Substitutions in an antibody Fv directed at an Anaerococcus helix-turn-helix protein

The starting design was an antibody Fv modelled against an HTH cro/C1-type domain-containing protein from Anaerococcus, or possibly one domain of it. All structures and binding outcomes here were computed, and none was measured.

Target sequence: MKINSLKIKMIMLEKGYNNGTLADKMGSTRQWLGAVLNRGHATMNYISKLAKALDVEPKEIIKPED

Starting design: VH: QVQLVQSGAEVKKPGSSVKVSCKASGGSISKLRISWVRQAPGQGLEWMGWILRKYDKTNYAQKFQGRVIITADESSNTAYMELNSLKSEDTAVYYCAKFPEGYDSDDDDDSDSALDIWGQGTMVTVSS VL: DIVLTQTPLSLPVSLGDQASISCRSSQSLLEDDEEYFLHWYLQKPGQSPKLLIYKVSNRFSGVPDRFSGSGSGTDFTLKISRVEAEDLGVYFCSQTDEDARLTFGAGTKLELK

The prefixes H: and L: mark the binder's heavy and light chains, each numbered sequentially, and unprefixed residues belong to the target.

The heavy chain covered the end of a target helix and the following loop. H:Arg33 formed a salt bridge with Asp24, H:Leu52 and H:Tyr55 lay against that same residue, H:Lys57 met Lys25, and H:Trp50 rested on Gly27. The acidic CDR-H3 made hydrogen bonds to Asn18, Arg30 and Gln31. In the light chain, L:Phe37 lay against Gln31 and Trp32, while L:Glu98 and L:Asp99 paired with Lys49. Each design below was compared with its parent sequence, the best obtained up to that point.

1. H:Leu52Ala + H:Ser105Phe + L:Glu98Ser was less likely to bind, by the model, and gave no reliable pose. L:Glu98 in CDR-L3 had lain against Trp32 and Tyr46, hydrogen-bonded to Asn45 and paired with Lys49, a reach and charge that serine lacks. Alanine also shortened the CDR-H2 side chain beside Asp24, and phenylalanine added bulk near Asn18 and Arg30. Any of these could have been responsible.

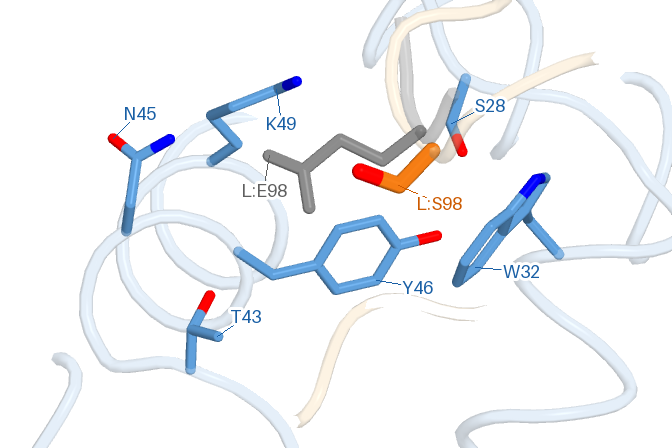
L:Glu98Ser with Trp32, Asn45, Tyr46 and Lys49, showing the old side chain in gray, the new one in orange and target residues in blue. In every panel, a dashed line is a polar contact in that particular model; the text follows the consensus of the predictions, so the two can differ.

2. With H:Arg33Lys + H:Leu52Pro + L:Asp32Asn, binding became less likely in the model, which could not place the Fv with confidence. H:Arg33 in CDR-H1 had engaged both Asp24 and the Ser28 backbone. Lysine keeps the charge but lacks the broad guanidinium group suited to such bridging, and proline may have distorted CDR-H2. L:Asp32 had only grazed Arg39 and His41.

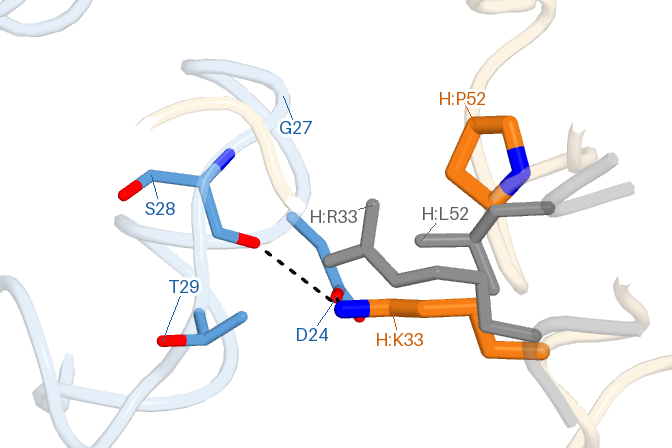
H:Arg33Lys and H:Leu52Pro with Asp24, Gly27, Ser28 and Thr29.

3. H:Tyr55Asp + H:Ser113Asn + L:Phe37Tyr lowered the predicted likelihood of binding and left the pose uncertain. H:Tyr55 had rested on Asp24 and Lys25, H:Ser113 had hydrogen-bonded to Gln31, and L:Phe37 had covered Gln31 and Trp32. The larger asparagine or the added tyrosine hydroxyl might have crowded Gln31, but the design did not separate these from the change in CDR-H2.

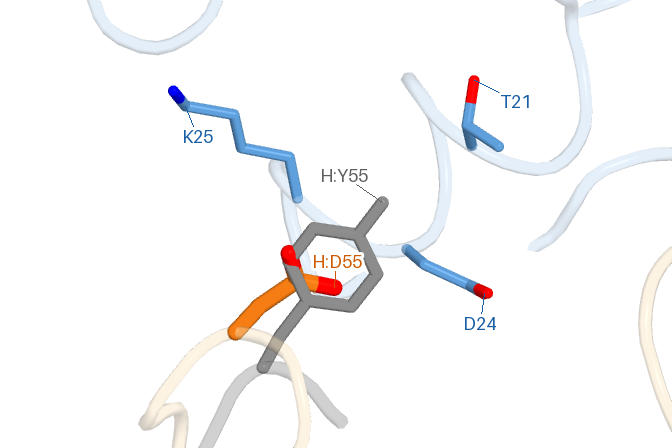
H:Tyr55Asp with Thr21, Asp24 and Lys25.

4. H:Asp104Ser + H:Ser105Asp + L:Leu29Val was about as likely to bind as the parent sequence, by the model. Moving the charge one place along CDR-H3 cost the backbone hydrogen bond from position 104 to Asn18. L:Val29 brushed Trp32, and H:Asp112 and L:Lys55 settled against Gln31, perhaps compensating. The parent sequence was kept.

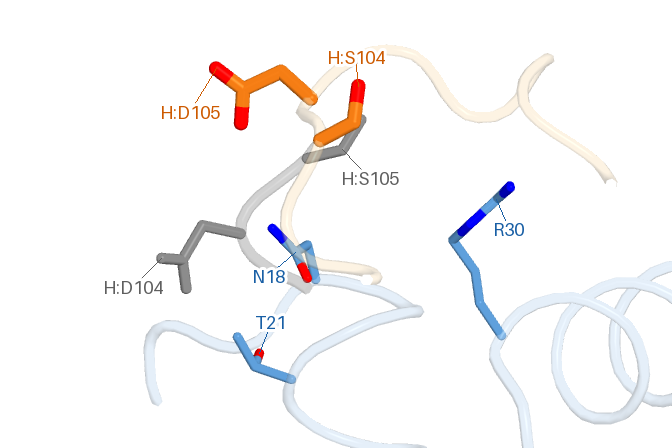
H:Ser105Asp and H:Asp104Ser with Asn18, Thr21 and Arg30.

5. H:Ala114Ser made no appreciable difference to predicted binding and was not adopted. Neither side chain at this CDR-H3 position held a lasting contact with the target, so the added hydroxyl apparently had no partner there, although L:Lys55 again leaned on Gln31.

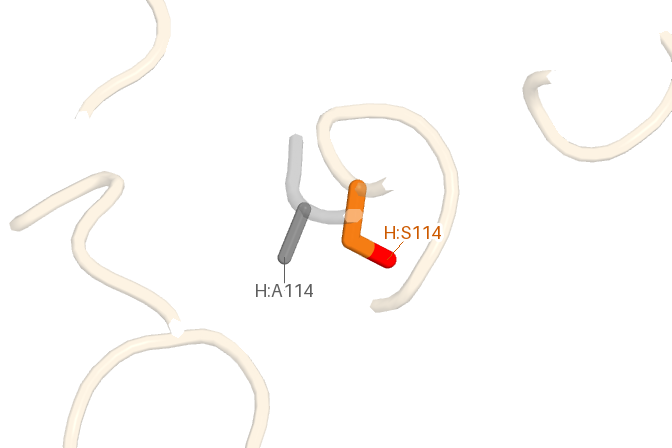
H:Ala114Ser, with no target residue close enough to be drawn.

6. For H:Ile29Val + H:Lys31Arg + H:Ser105Asp, the modelled likelihood of binding stayed level, and the parent sequence stood. The conservative CDR-H1 substitutions lay off the interface. Where H:Ser105 had skimmed Asn18 and Arg30, aspartate nestled against Asn18 and Asn19 and hydrogen-bonded to the Asn19 backbone. Extra polar contact at this edge brought no evident net benefit.

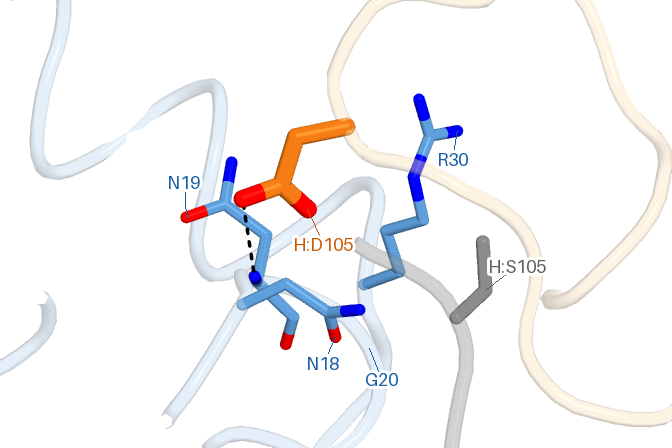
H:Ser105Asp with Asn18, Asn19, Gly20 and Arg30, the old binder overlaid on the new pose.

7. L:Tyr36Trp left the Fv neither more nor less likely to bind, by the model, and was set aside. This CDR-L1 position adjoined L:Phe37, yet neither ring made steady contact with the target. The larger aromatic seemed simply to be tolerated.

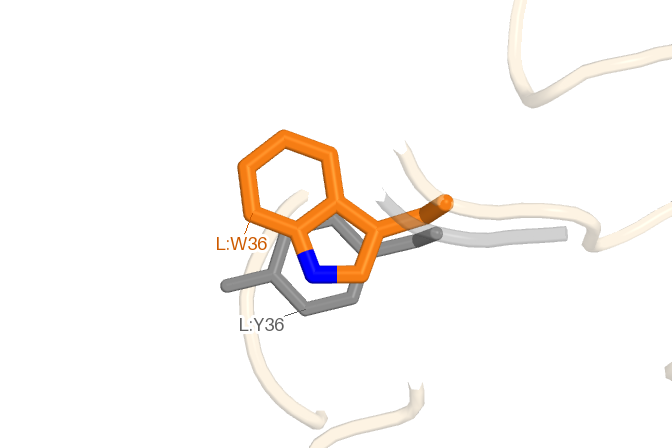
L:Tyr36Trp, with no target residue within drawing range.

8. H:Arg33Pro + H:Gly102Glu + L:Leu29Ala was far less likely to bind, by the model, and no dependable pose emerged. Proline could supply neither the salt bridge to Asp24 nor the hydrogen bond to Ser28. That loss was a plausible cause, though replacing the flexible H:Gly102 near Arg30 could also have reshaped CDR-H3. L:Leu29 had held no regular target contact.

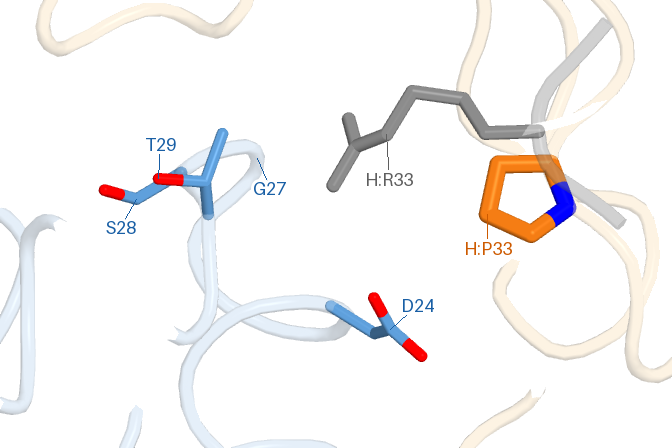
H:Arg33Pro with Asp24, Gly27, Ser28 and Thr29.

9. H:Lys57Trp alone made binding far less likely in the model, which found no convincing pose. The CDR-H2 lysine had lain along Lys25 and Met26 and donated a hydrogen bond to the Lys25 backbone. Carbonyls exposed at the end of a helix suit a flexible, positive donor, and a rigid indole probably could not fit in its place.

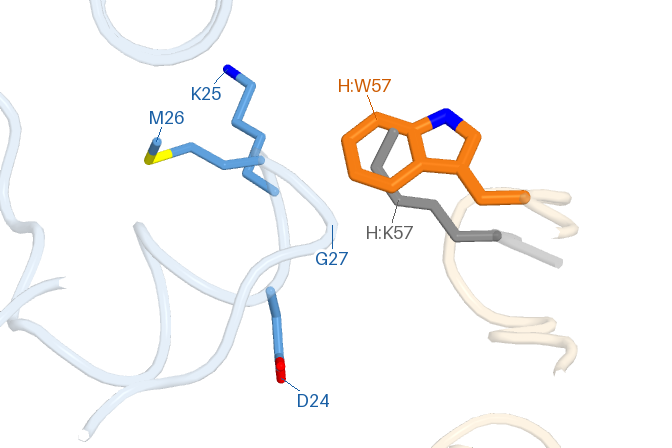
H:Lys57Trp with Asp24, Lys25, Met26 and Gly27.

10. L:Lys55Asn was far more likely to bind, by the model, and became the parent sequence. Both residues at this CDR-L2 position made only glancing contact with Gln31, while L:Leu29 now packed against Trp32. These contacts hardly explained so large an effect. Possibly a short, neutral amide suited Gln31 better, or shedding a positive charge eased the approach to a basic target.

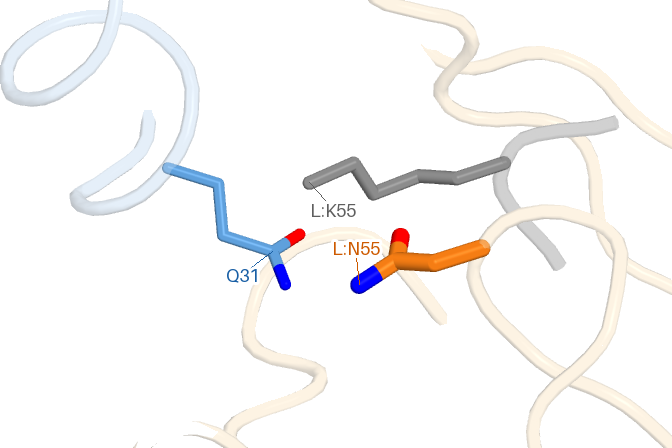
L:Lys55Asn with Gln31.

11. H:Asp110Val + L:Thr96Ile + L:Glu98Asp proved less likely to bind in the model. In CDR-H3, valine forfeited the salt bridge from H:Asp110 to Arg30, although H:Asp108 took up that pairing. The shorter L:Asp98 still lay against Trp32 and Tyr46 but traded its salt bridge with Lys49 for a backbone hydrogen bond. L:Ile96 gained a backbone bond to Trp32, which L:Leu29 left. The new bonds apparently did not repay the losses.

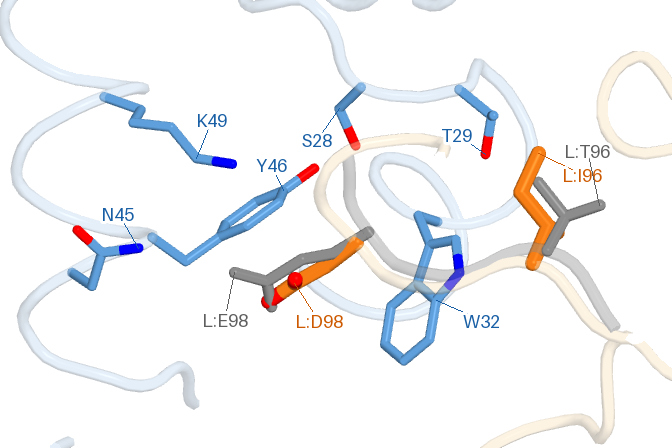
L:Glu98Asp and L:Thr96Ile with Ser28, Thr29, Trp32, Asn45, Tyr46 and Lys49.

12. After H:Tyr103Phe + L:Thr96Pro + L:Asp97Glu, the model rated binding less likely. All these positions touched the target only lightly, before and after: H:103 near Asn18, Gly20 and Arg30, and the CDR-L3 pair near Trp32. The clearest loss was the salt bridge from L:Asp99 to Lys49, suggesting that the substitutions in CDR-L3 had shifted that loop.

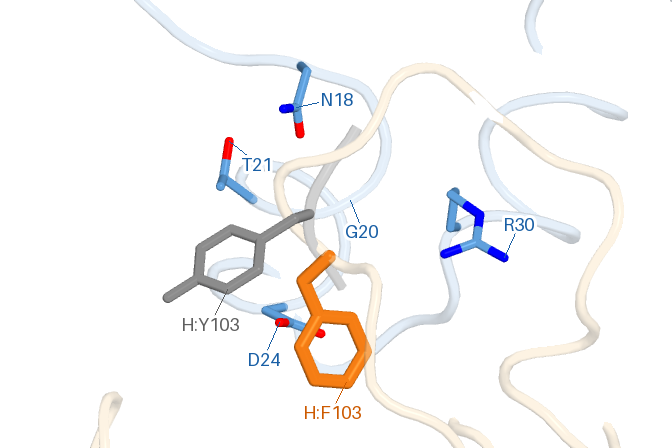
H:Tyr103Phe with Asn18, Gly20, Thr21, Asp24 and Arg30.

13. H:Tyr55His + H:Asp112Pro + L:Leu30Gln roughly matched the parent sequence in predicted likelihood of binding and did not replace it. Histidine kept contact with Asp24 but not Lys25. Proline gave up the packing of H:Asp112 on Thr29 and Arg30, though its backbone bonded to Gln31, as did that of H:Ser111. L:Gln30 hydrogen-bonded to Arg39, while both it and L:Leu29 ceased to pack on Trp32. Gains and losses seemed to balance.

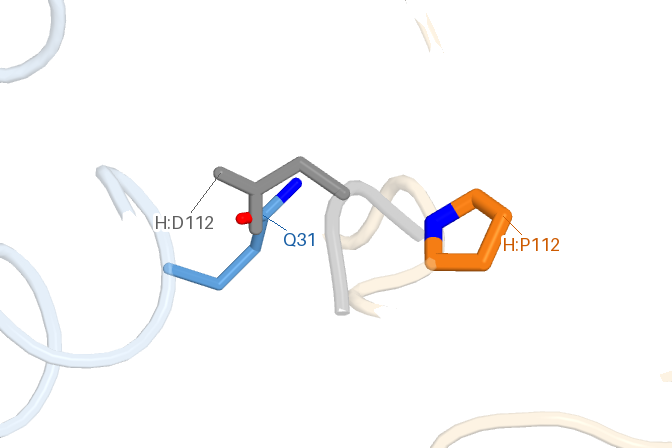
H:Asp112Pro with Gln31, the old binder overlaid on the new pose.

14. L:Tyr36Trp, now in the presence of L:Asn55, again left the modelled chance of binding essentially unchanged and was not retained. As before, neither ring engaged the target consistently.

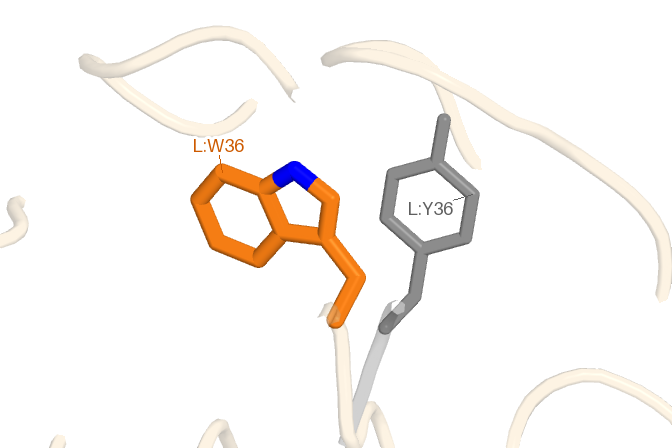
L:Tyr36Trp, with no target residue near enough to appear.

15. By the model, L:Leu29Asp + L:Asp33Glu + L:Asp99Ala was less likely to bind. Aspartate at position 29 abandoned Trp32, as did the neighbouring L:Leu30, and L:Glu33 only skimmed Arg39, against which the shorter aspartate had packed. Alanine removed the L:Asp99 salt bridge to Lys49, and that of L:Glu98 also disappeared. Losing both nonpolar cover and charge pairing probably accounted for the decline.

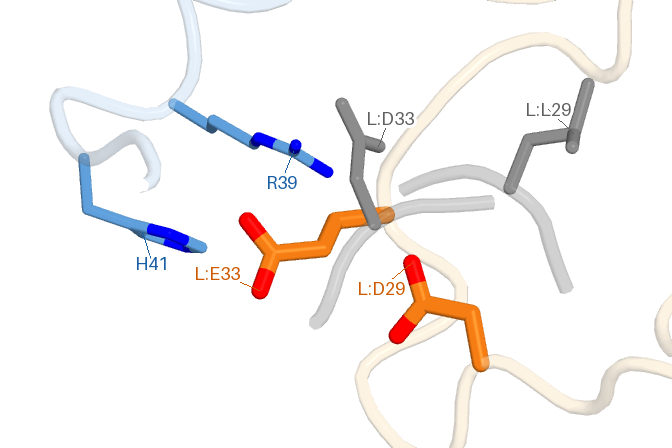
L:Asp33Glu and L:Leu29Asp with Arg39 and His41, the old binder overlaid on the new pose.

16. H:Tyr55Asp + L:Tyr36Trp + L:Phe60Leu was more likely to bind, by the model, and was carried forward whole as the parent sequence. H:Asp55 packed against Asp24 despite their like charges, and the adjacent H:Lys54 gained a salt bridge to Asp24 that may have offset the repulsion. Neither light-chain position made steady target contact. L:Tyr36Trp had been neutral alone, but the others were not isolated. Given design 3, the effect of H:Tyr55Asp evidently could not be judged apart from its context.

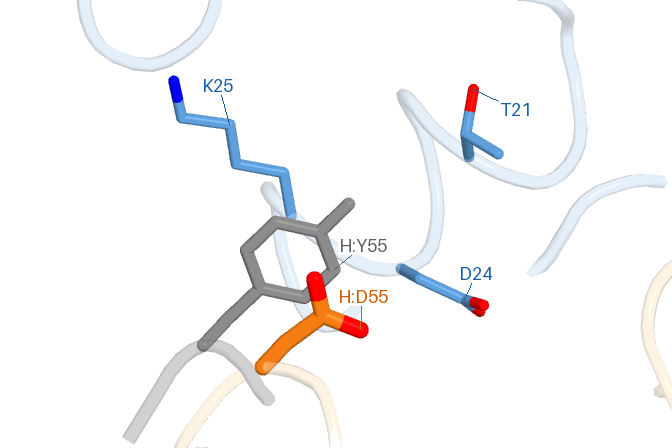
H:Tyr55Asp with Thr21, Asp24 and Lys25.

17. H:Asp55Gly reduced the predicted likelihood of binding. Glycine removed the like charge but also the contact with Asp24. H:Arg33 lost its salt bridge to Asp24 and bonded to the Gly27 backbone, while H:Tyr103 and H:Asp110 lost interactions with Arg30. A side chain here, even an acidic one, appeared to help hold the heavy chain in position.

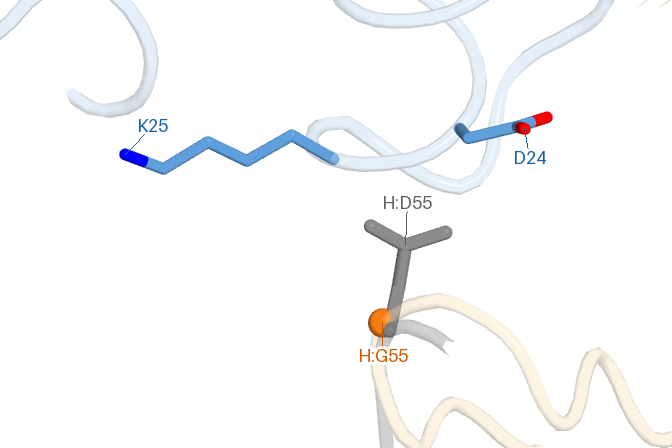
H:Asp55Gly with Asp24 and Lys25.

18. H:Asp112Ser + L:Leu29Tyr + L:Phe37Trp was far less likely to bind, according to the model. Serine lost the hydrogen bonds that H:Asp112 had made to the Arg30 and Gln31 backbone, and nearby bonds from H:Asp110 and H:Ser111 also went. L:Tyr29 no longer lay on Trp32, whereas L:Trp37 kept the contacts of phenylalanine. Since proline at H:112 had been tolerated in design 13, the damage may have reflected a loosened CDR-H3, crowding by larger rings, or both.

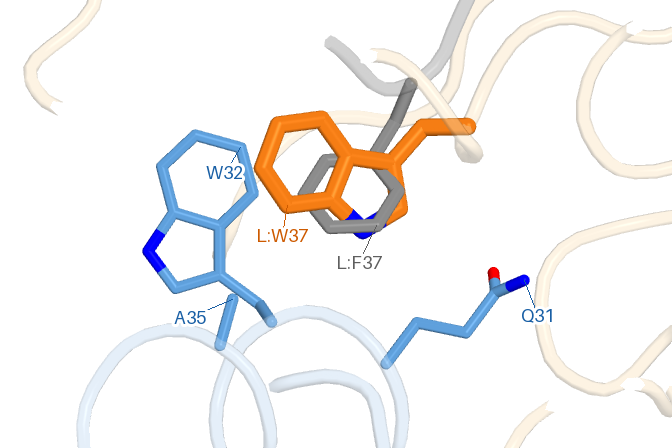
L:Phe37Trp with Gln31, Trp32 and Ala35.

The best design overall was design 16, which differed from the start by H:Tyr55Asp + L:Tyr36Trp + L:Lys55Asn + L:Phe60Leu. It was far more likely to bind than the starting design, by the model, and its interface was predicted with moderate confidence. In this complex, L:Asn55 hydrogen-bonded to Gln31.

Final design: VH: QVQLVQSGAEVKKPGSSVKVSCKASGGSISKLRISWVRQAPGQGLEWMGWILRKDDKTNYAQKFQGRVIITADESSNTAYMELNSLKSEDTAVYYCAKFPEGYDSDDDDDSDSALDIWGQGTMVTVSS VL: DIVLTQTPLSLPVSLGDQASISCRSSQSLLEDDEEWFLHWYLQKPGQSPKLLIYNVSNRLSGVPDRFSGSGSGTDFTLKISRVEAEDLGVYFCSQTDEDARLTFGAGTKLELK

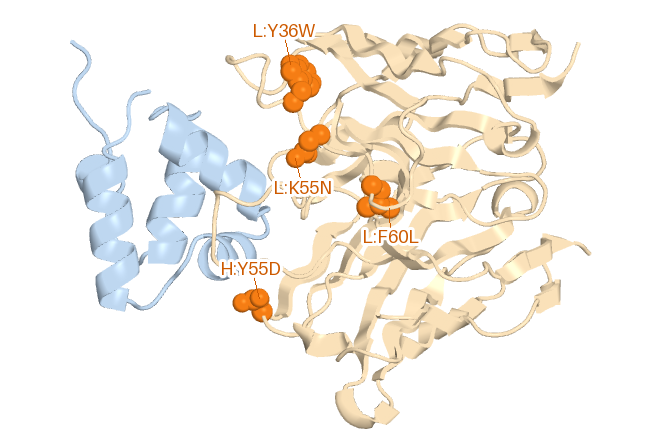
The whole final complex, with the target in pale blue, the binder in pale orange and side chains that differ from the start as orange spheres.

Around Asp24 and Lys25, the predictions favored positive hydrogen-bond donors: H:Arg33 and H:Lys54 for the carboxylate, and H:Lys57 for the backbone. H:Trp50, H:Leu52 and a side chain at H:55 supplied packing. At Arg30 and Gln31 they favored a polar, acidic CDR-H3, particularly H:Asp110 to H:Asp112, and neutral asparagine over lysine at L:55, the clearest single gain. Trp32 was best served in these models by the nonpolar L:Leu29, L:Leu30 and L:Phe37, and Lys49 by the carboxylates of L:Glu98 and L:Asp99.

The predictions argued most directly against tryptophan at H:57 and glycine at H:55. On weaker evidence from combined substitutions, they also disfavored replacing H:Arg33, trimming H:Leu52, shortening or neutralizing the acids facing Lys49, and putting charge or extra bulk beside Trp32.